Side-chain swaps in a minibinder against a Paramecium SCP domain-containing protein

A loop phenylalanine, ringed by binder side chains, marked the site on the target, an SCP domain-containing protein from Paramecium. All structures and binding effects described here were computed, not measured.

Target sequence: MMLILLYGIFVVSFSQECTTTVKGIFSKQIYEFERSINQLRNEVAQARQPNHLGSFEYAANMQITTWSIGLSRGAQNCAERCPDSLSTCKNLKGDFGVLFHQRTVESSGVEWNPQEIVKKWKQNQQNAEQLVIATISQFGCGRAIKKSVDKYMEYVVCFFDQAPQDGKAPYIVANEKSIAKACRFGRSNQYSGLCASSYNKMLIMNPEHSTKIFESLDESQSQ

Starting binder, 91 residues: MKKLTLEEFAKLVNKAMDSPKGELELLEVLKENPDGLADVIAEIFGDVDVEFYPVKVDPKNPQRAISNVLYQLRRFFDDYPEVAKKYGFDR

The predicted pose of the binder on its target:
């Protein structure tokens, strides 16, 4: 009994114990997250939605962002810790951006809507700033649900390859005729207000590549 | 072990892209036909001269691997809707 109480005391260090009942993000939600974030960036860049300061300003250099397996793996590991704040997930190596969502939910289902989370993040000025950093090219998210006594706690964490920088505007302000004119690889085919990534342009414009590869050669993605 | 036709497999993939429950059903089918996804990918992308950035498969977490492969397929079909139409995949 005394040994059980000693182990119970160590286990009662509640900041370390998180038993989750649902883990991970399915392909539908991966796609919906990417679409929701890119749509927000596209609408901000075209002044169809206010930016993080509530202003309607065009963007010259807003990039499309794509899902990163490496960032999603890190974000999933953080979500499974049941973090109580943004700072819980900021023990990373490097200068990644982080967004955090926590709420009580009535069920532990696998059906959920990433767009609702992105919309909530947009309502907070600091979170909205992260979402409109022009130079973000990759992000990845994780999700976990913990059962509590009466309800479920949903944890969603997203990592971004760029964080806000003090004293720097998140994007280059443009006018209506210069939206996406500061794009290194031209405009995105999917989002007229966004710059294409080098990956998307290479896929479209390199018909001589014939090999399918299941594994990424980018070290930042393979982690 | 029953080999699926491309049409039957496309229906399973379309359902998986539309819902997590459909994705879990695809996982159960692939347990009975472990080469099925690779065979379909090879057939589709053997006709298309493009380079994919592949998803690294973690054998300890096949659901995450399948989710990432399905995401890559959906992104590809967004860029190549004529291929999606040819093989009966939704976008």
């Amino acid at each position: 009994m005394m040994l059980i109480l000693l182990y119970g005391i160590f286990v009662v260090s509640f900041s370390q114990e998180c038993t989750t009942t649902v883990k991970g993000i399915f392909s539908k939600q991966i796609y919906e997250f990417e679409r929701s974030i890119n749509q927000l960036r596209n609408e901000v860049a075209q002044a169809r939605q206010p930016n993080h300061l509530g202003s309607f300003e065009y963007a010259a250099n807003m990039q499309i962002t794509t899902w990163s397996i490496g960032l999603s793996r890190g974000a999933q590991n953080c979500a499974e810790r049941c973090p109580d704040s943004l700072s819980t997930c900021k023990n990373l190596k490097g200068d990644f951006g982080v967004l955090f969502h926590q709420r009580t939910v009535e069920s532990s289902g696998v059906e959920w809507n990433p767009q609702e989370i992105v919309k909530k993040w947009k309502q907070n000025q600091q979170n909205a700033e992260q979402l409109v950093i022009a130079t973000i090219s990759q992000f990845g998210c994780g999700r976990a649900i913990k059962k509590s006594v009466d309800k479920y706690m949903e944890y969603v964490v997203c990592f971004f390859d760029q964080a806000p920088q003090d004293g720097k505007a998140p994007y280059i302000v443009a006018n209506e005729k210069s939206i996406a004119k500061a794009c290194r690889f031209g405009r995105s085919n999917q989002y007229s207000g966004l710059c294409a990534s080098s990956y998307n342009k290479m896929l479209i414009m390199n018909p001589e590549h014939s090999t399918k590869i299941f594994e990424s050669l980018d070290e930042s993605q393979s982690q | 072990m029953k080999k699926l036709t491309l049409e039957e497999f496309a229906k399973l993939v379309n359902k998986a892209m539309d819902s997590p429950k459909g994705e879990l059903e695809l996982l159960e089918v692939l347990k009975e036909n472990p080469d099925g996804l690779a065979d379909v990918i090879a057939e589709i992308f053997g006709d298309v001269d493009v380079e994919f950035y592949p998803v690294k498969v973690d054998p300890k977490n096949p659901q995450r691997a399948i989710s990432n492969v399905l995401y890559q397929l959906r992104r590809f079909f967004d860029d190549y809707p004529e291929v999606a139409k040819k093989y009966g995949f939704d976008r």

Binder helices 2 and 4 met around that phenylalanine, F26, and helix 4 continued across the target's Y31, E34, W67 and I69. Each step modified the running best, initially this starting design.

1. E23V with Y71L was predicted to be severely damaging. Binder E23 had hydrogen-bonded to target S27, and binder Y71 to target E34 and the W67 backbone. Neither aliphatic replacement could supply those bonds, a plausible cause, although the variant could not be placed reliably.

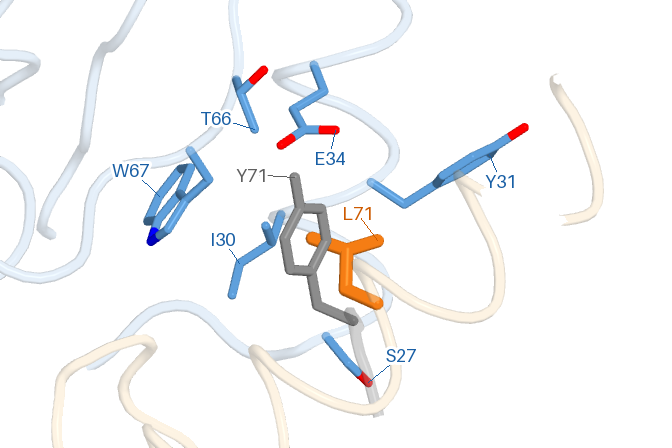
Y71L, with the old side chain gray, the new one orange, and target residues including I30, E34 and W67 blue. These views use one predicted model apiece and draw its polar contacts as dashes; some don't hold up in repeat predictions, and the text doesn't count them.

2. With D18E and R75Q, the modelled interaction got much weaker, and no dependable pose emerged. Binder D18 had bonded to target K28 through its backbone, which glutamate could also do. Binder R75 had formed a salt bridge with target E34, making its lost charge the likelier cause.

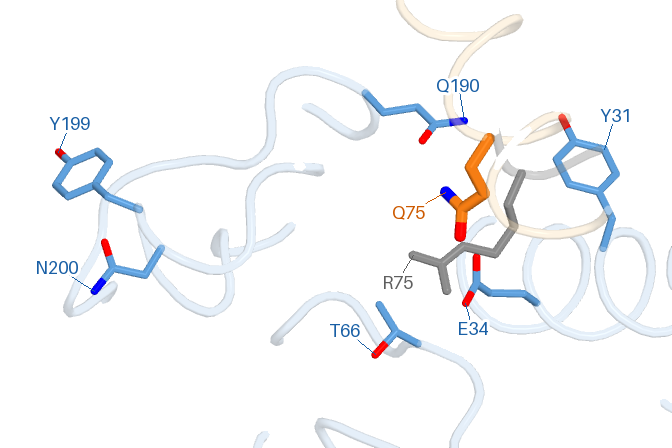
R75Q beside target Y31, E34 and T66.

3. The variant carrying E23Q, L24V and E51H was expected to be a far weaker binder. Binder E23 and L24 had rested against target F26, while E51 had no lasting contact. Shortening the leucine or altering the hydrogen bonds to target S27 may have hurt, but the new geometry was too uncertain to tell.

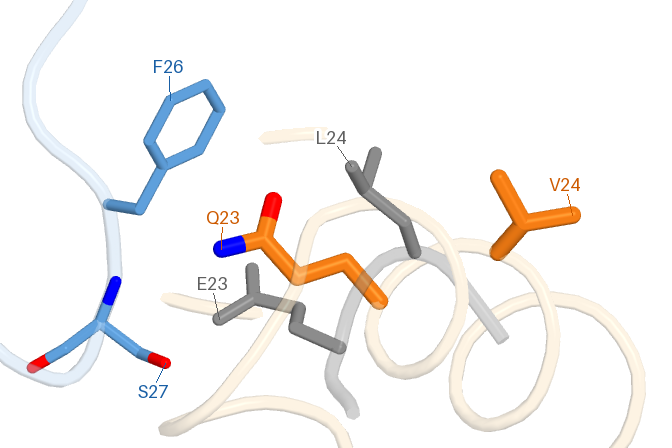
E23Q and L24V with target F26 and S27.

4. A38N and N68Y were predicted to stabilize the complex. Binder position 68, in helix 4, traded a hydrogen bond to target W67 for packing across W67, I69 and L203, a hydrophobic patch that plausibly suited a ring. Binder N38 only grazed the target. The pose shifted, and binder Q63 gained a hydrogen bond to the target's I25 backbone. Neither swap was tested alone, and both entered the running best.

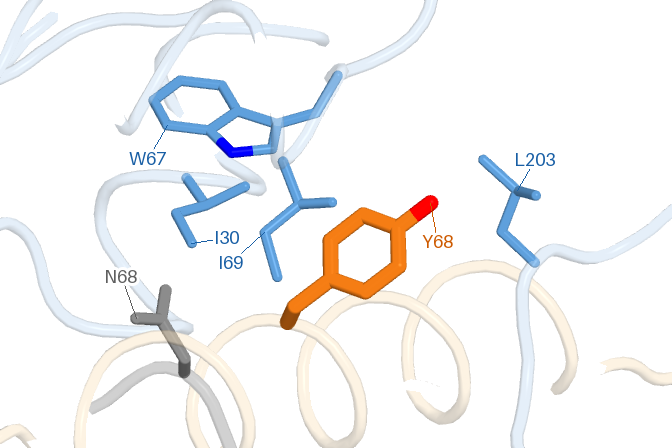
N68Y among target I30, W67, I69 and L203.

5. After Y53H, V55A and L70F, the design was predicted to bind more weakly. Binder Y53 had lain against target L203 and shared a backbone hydrogen bond with I204; histidine kept neither in the shifted pose. Binder positions 55 and 70 had made only glancing contact, so the lost loop attachment at 53 offered the readiest explanation.

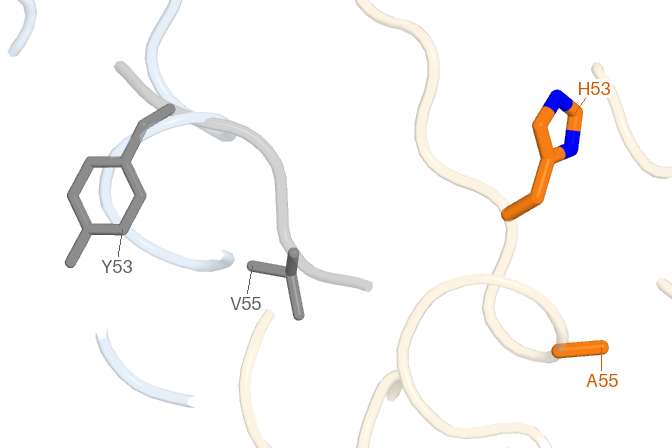
Y53H and V55A, with the old binder superimposed on the new pose.

6. P20E and R64D were predicted to be tolerated, with no clear change, and were not kept. Binder D64 formed a salt bridge with target R73 but gave up I69. Binder E20 still met target F26, without proline's reach to V110 and E111. Better charge pairing may have offset poorer packing.

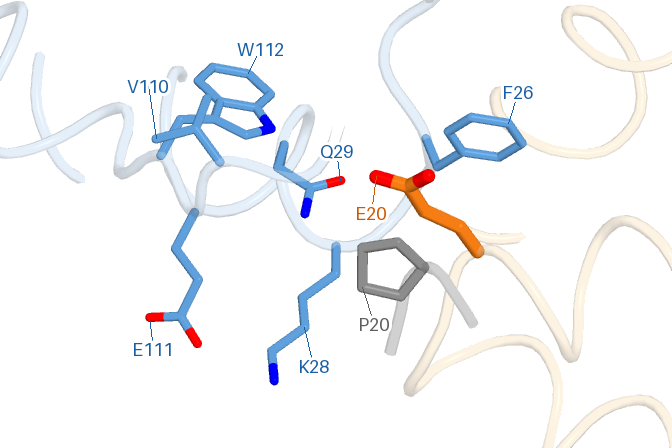
P20E near target F26, V110 and E111.

7. L24W with Q63F was predicted to destabilize the complex greatly, leaving no trustworthy pose. Both original binder residues had flanked target F26, and Q63 had also bonded to the target's I25 backbone. The bulky rings may have crowded this loop while removing a polar partner.

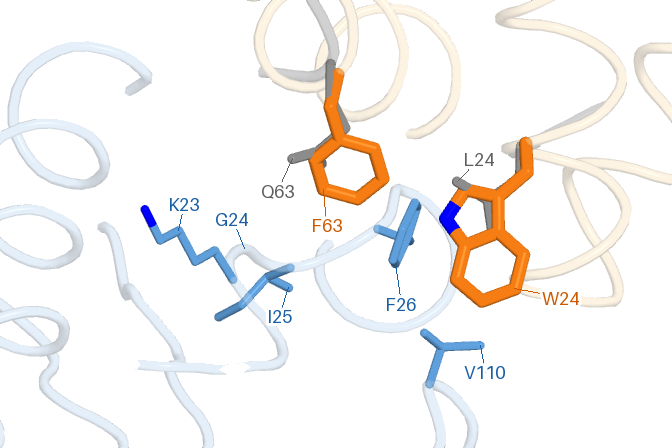
Q63F and L24W near target I25 and F26, with the variant laid onto the earlier pose.

8. The modelled interaction got weaker with E51V and D58M. Binder position 51 only brushed the target before and after, and 58 had no persistent contact. The cost may have been indirect: as the pose moved, binder L30, V57 and Y71 parted from target F214, I213 and Y31, respectively.

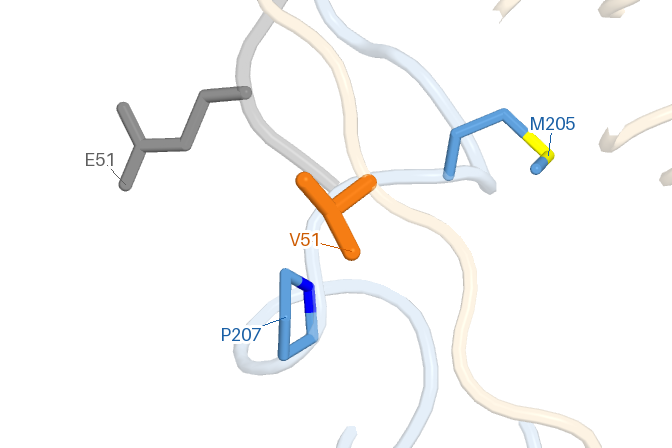
E51V near target M205 and P207, with the old binder laid onto the new pose.

9. P59Q and S67H were predicted to be strongly damaging. Binder position 59 had no stable contact either way. The small binder S67 had nestled against target F26 and S27; histidine lost S27 and bonded to the I25 backbone, while binder Q63 lost its own bond there. The larger side chain may have displaced a useful neighbour.

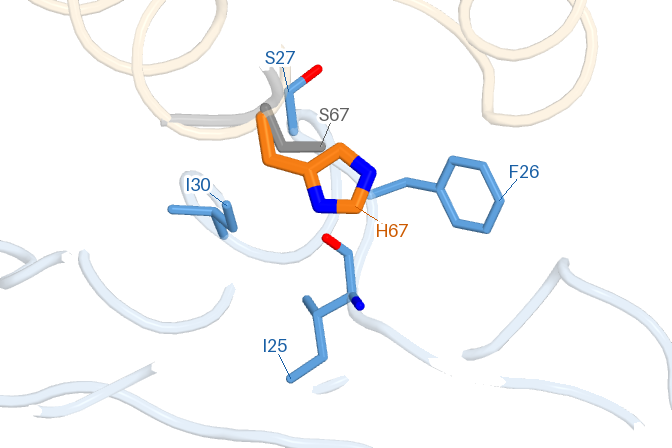
S67H with target I25, F26, S27 and I30.

10. Together, V29A, E32D and P54G were predicted to be advantageous, and all joined the running best. None of the new residues touched the target steadily, though binder P54 had skimmed target I204, N206 and H209. The pose shifted and shed some hydrophobic packing, so the contacts did not explain the gain. Glycine may have let the loop relax.

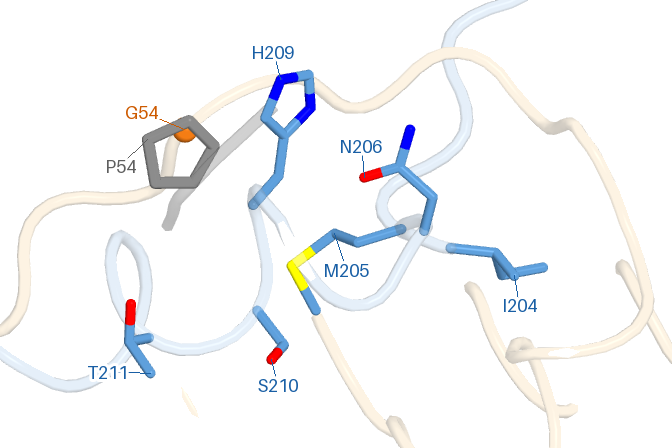
P54G near target I204, N206 and H209.

11. G54I, P62Y and L70F gave a design predicted to bind far more weakly. Binder positions 54 and 62 remained without steady contact, and 70 still only grazed target S27. Binder Y71 slipped off target Y31 in the altered pose, but the contacts did little to explain so large an effect.

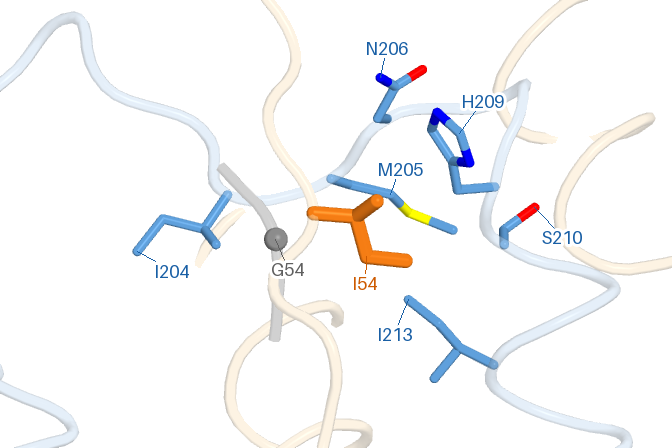
G54I near target I204, M205 and I213.

12. D49S, F52L and R64D left predicted binding about unchanged and were not carried forward. Binder position 49 lost a faint contact with target N206, while binder 52 exchanged target I213 for M205, another hydrophobic partner. As in step 6, binder D64 paired with target R73 and lost I69, with no net benefit for the combination.

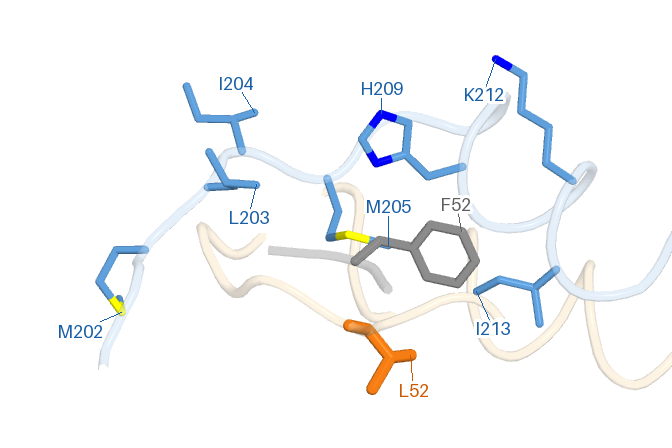
F52L among target L203, M205 and I213.

13. A weaker binder was expected from L37Y and F45L. Binder position 37 made no lasting contact in either form, and F45 had merely skirted target N206 and P207. Both sat in helix 3, so altered internal packing may have moved the pose. New contacts with target L217 and D218 evidently did not compensate.

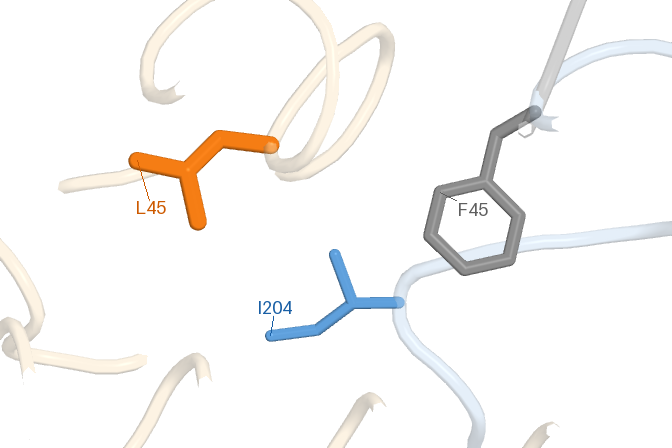
F45L near target I204, with the old binder laid onto the new pose.

14. L27Y and F52Q were predicted to destabilize the complex substantially. Binder position 27 lost its light touch on target F26, and binder 52 left target I213. The shifted pose also broke the salt bridge from binder R75 to target E34. Compared with leucine in step 12, glutamine may have been too polar, though L27Y could equally have contributed.

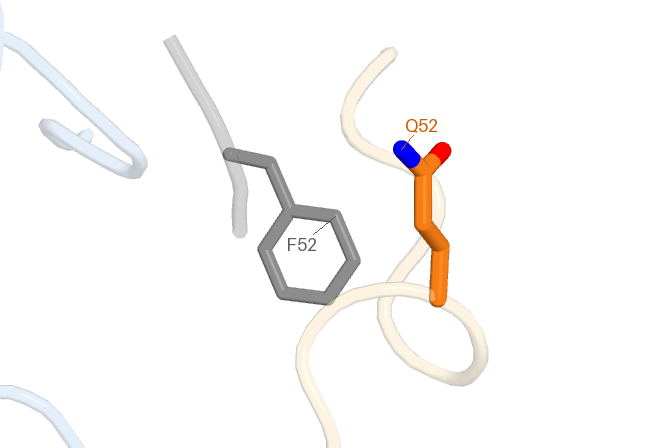
F52Q, with the old binder superimposed on the new pose.

15. With E23V and F52L, the modelled interaction got far weaker, and the binder had no reliable placement. F52L, at the contact with target I213, had been tolerated within step 12. Suspicion therefore fell on binder V23, whose side chain could not reproduce glutamate's hydrogen bonds to target S27.

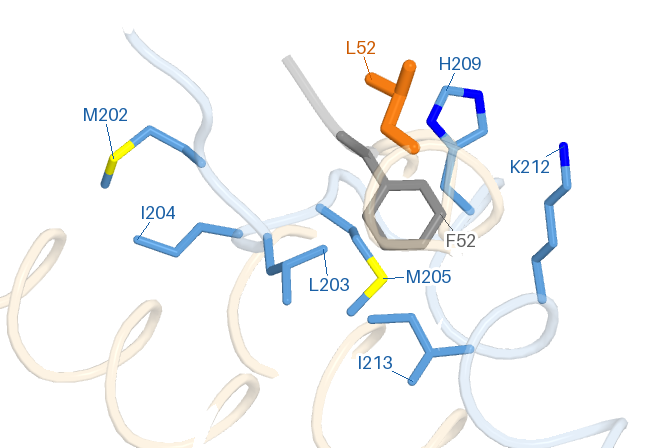
F52L near target M205 and I213, with the variant laid onto the earlier pose.

The best design overall came from step 10. It carried V29A, E32D, A38N, P54G and N68Y, had a confidently modelled interface, and was predicted to bind far more tightly than the start.

Final binder: MKKLTLEEFAKLVNKAMDSPKGELELLEALKDNPDGLNDVIAEIFGDVDVEFYGVKVDPKNPQRAISYVLYQLRRFFDDYPEVAKKYGFDR

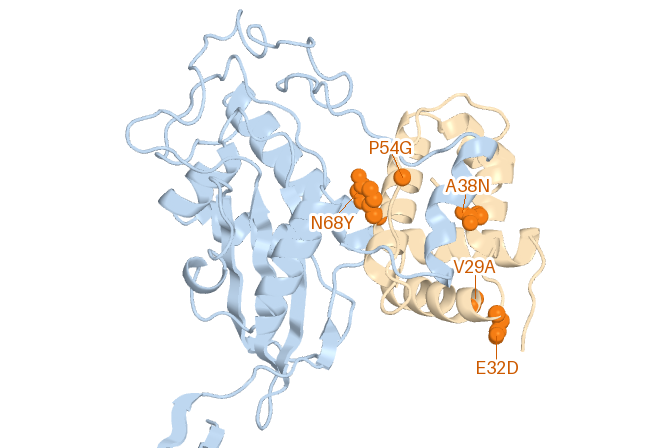
The final complex, with the target pale blue, the binder pale orange, and side chains that differ from the start as orange spheres.

The predictions favored a close fit around target F26 and S27, supplied by binder P20, E23, L24, Q63 and S67. Glutamate at 23 and glutamine at 63 provided hydrogen bonds, leucine at 24 gave moderate hydrophobic bulk, and serine kept 67 small. Every variant that replaced binder E23 or put rings at 24, 63 or 67 fared much worse, although each carried several swaps.

Along helix 4, the favored design set binder Y68 against target W67 and I69. Binder Y71 both covered target I30 and Y31 and hydrogen-bonded to E34 and the W67 backbone, a dual role suited to tyrosine. Binder R75 supplied a positive charge for target E34, while binder R74 and D78 engaged target Y31. Combinations that removed the tyrosine at 71 or the charge at 75 were strongly disfavored, whereas binder position 64 accepted arginine or aspartate.

In the binder's loop, the predictions leaned toward a hydrophobic residue at 52, tyrosine at 53 and glycine at 54, though no step isolated them. They also argued for caution with L70F, present only in losing variants, and with swaps outside the main interface, which often came with a changed pose.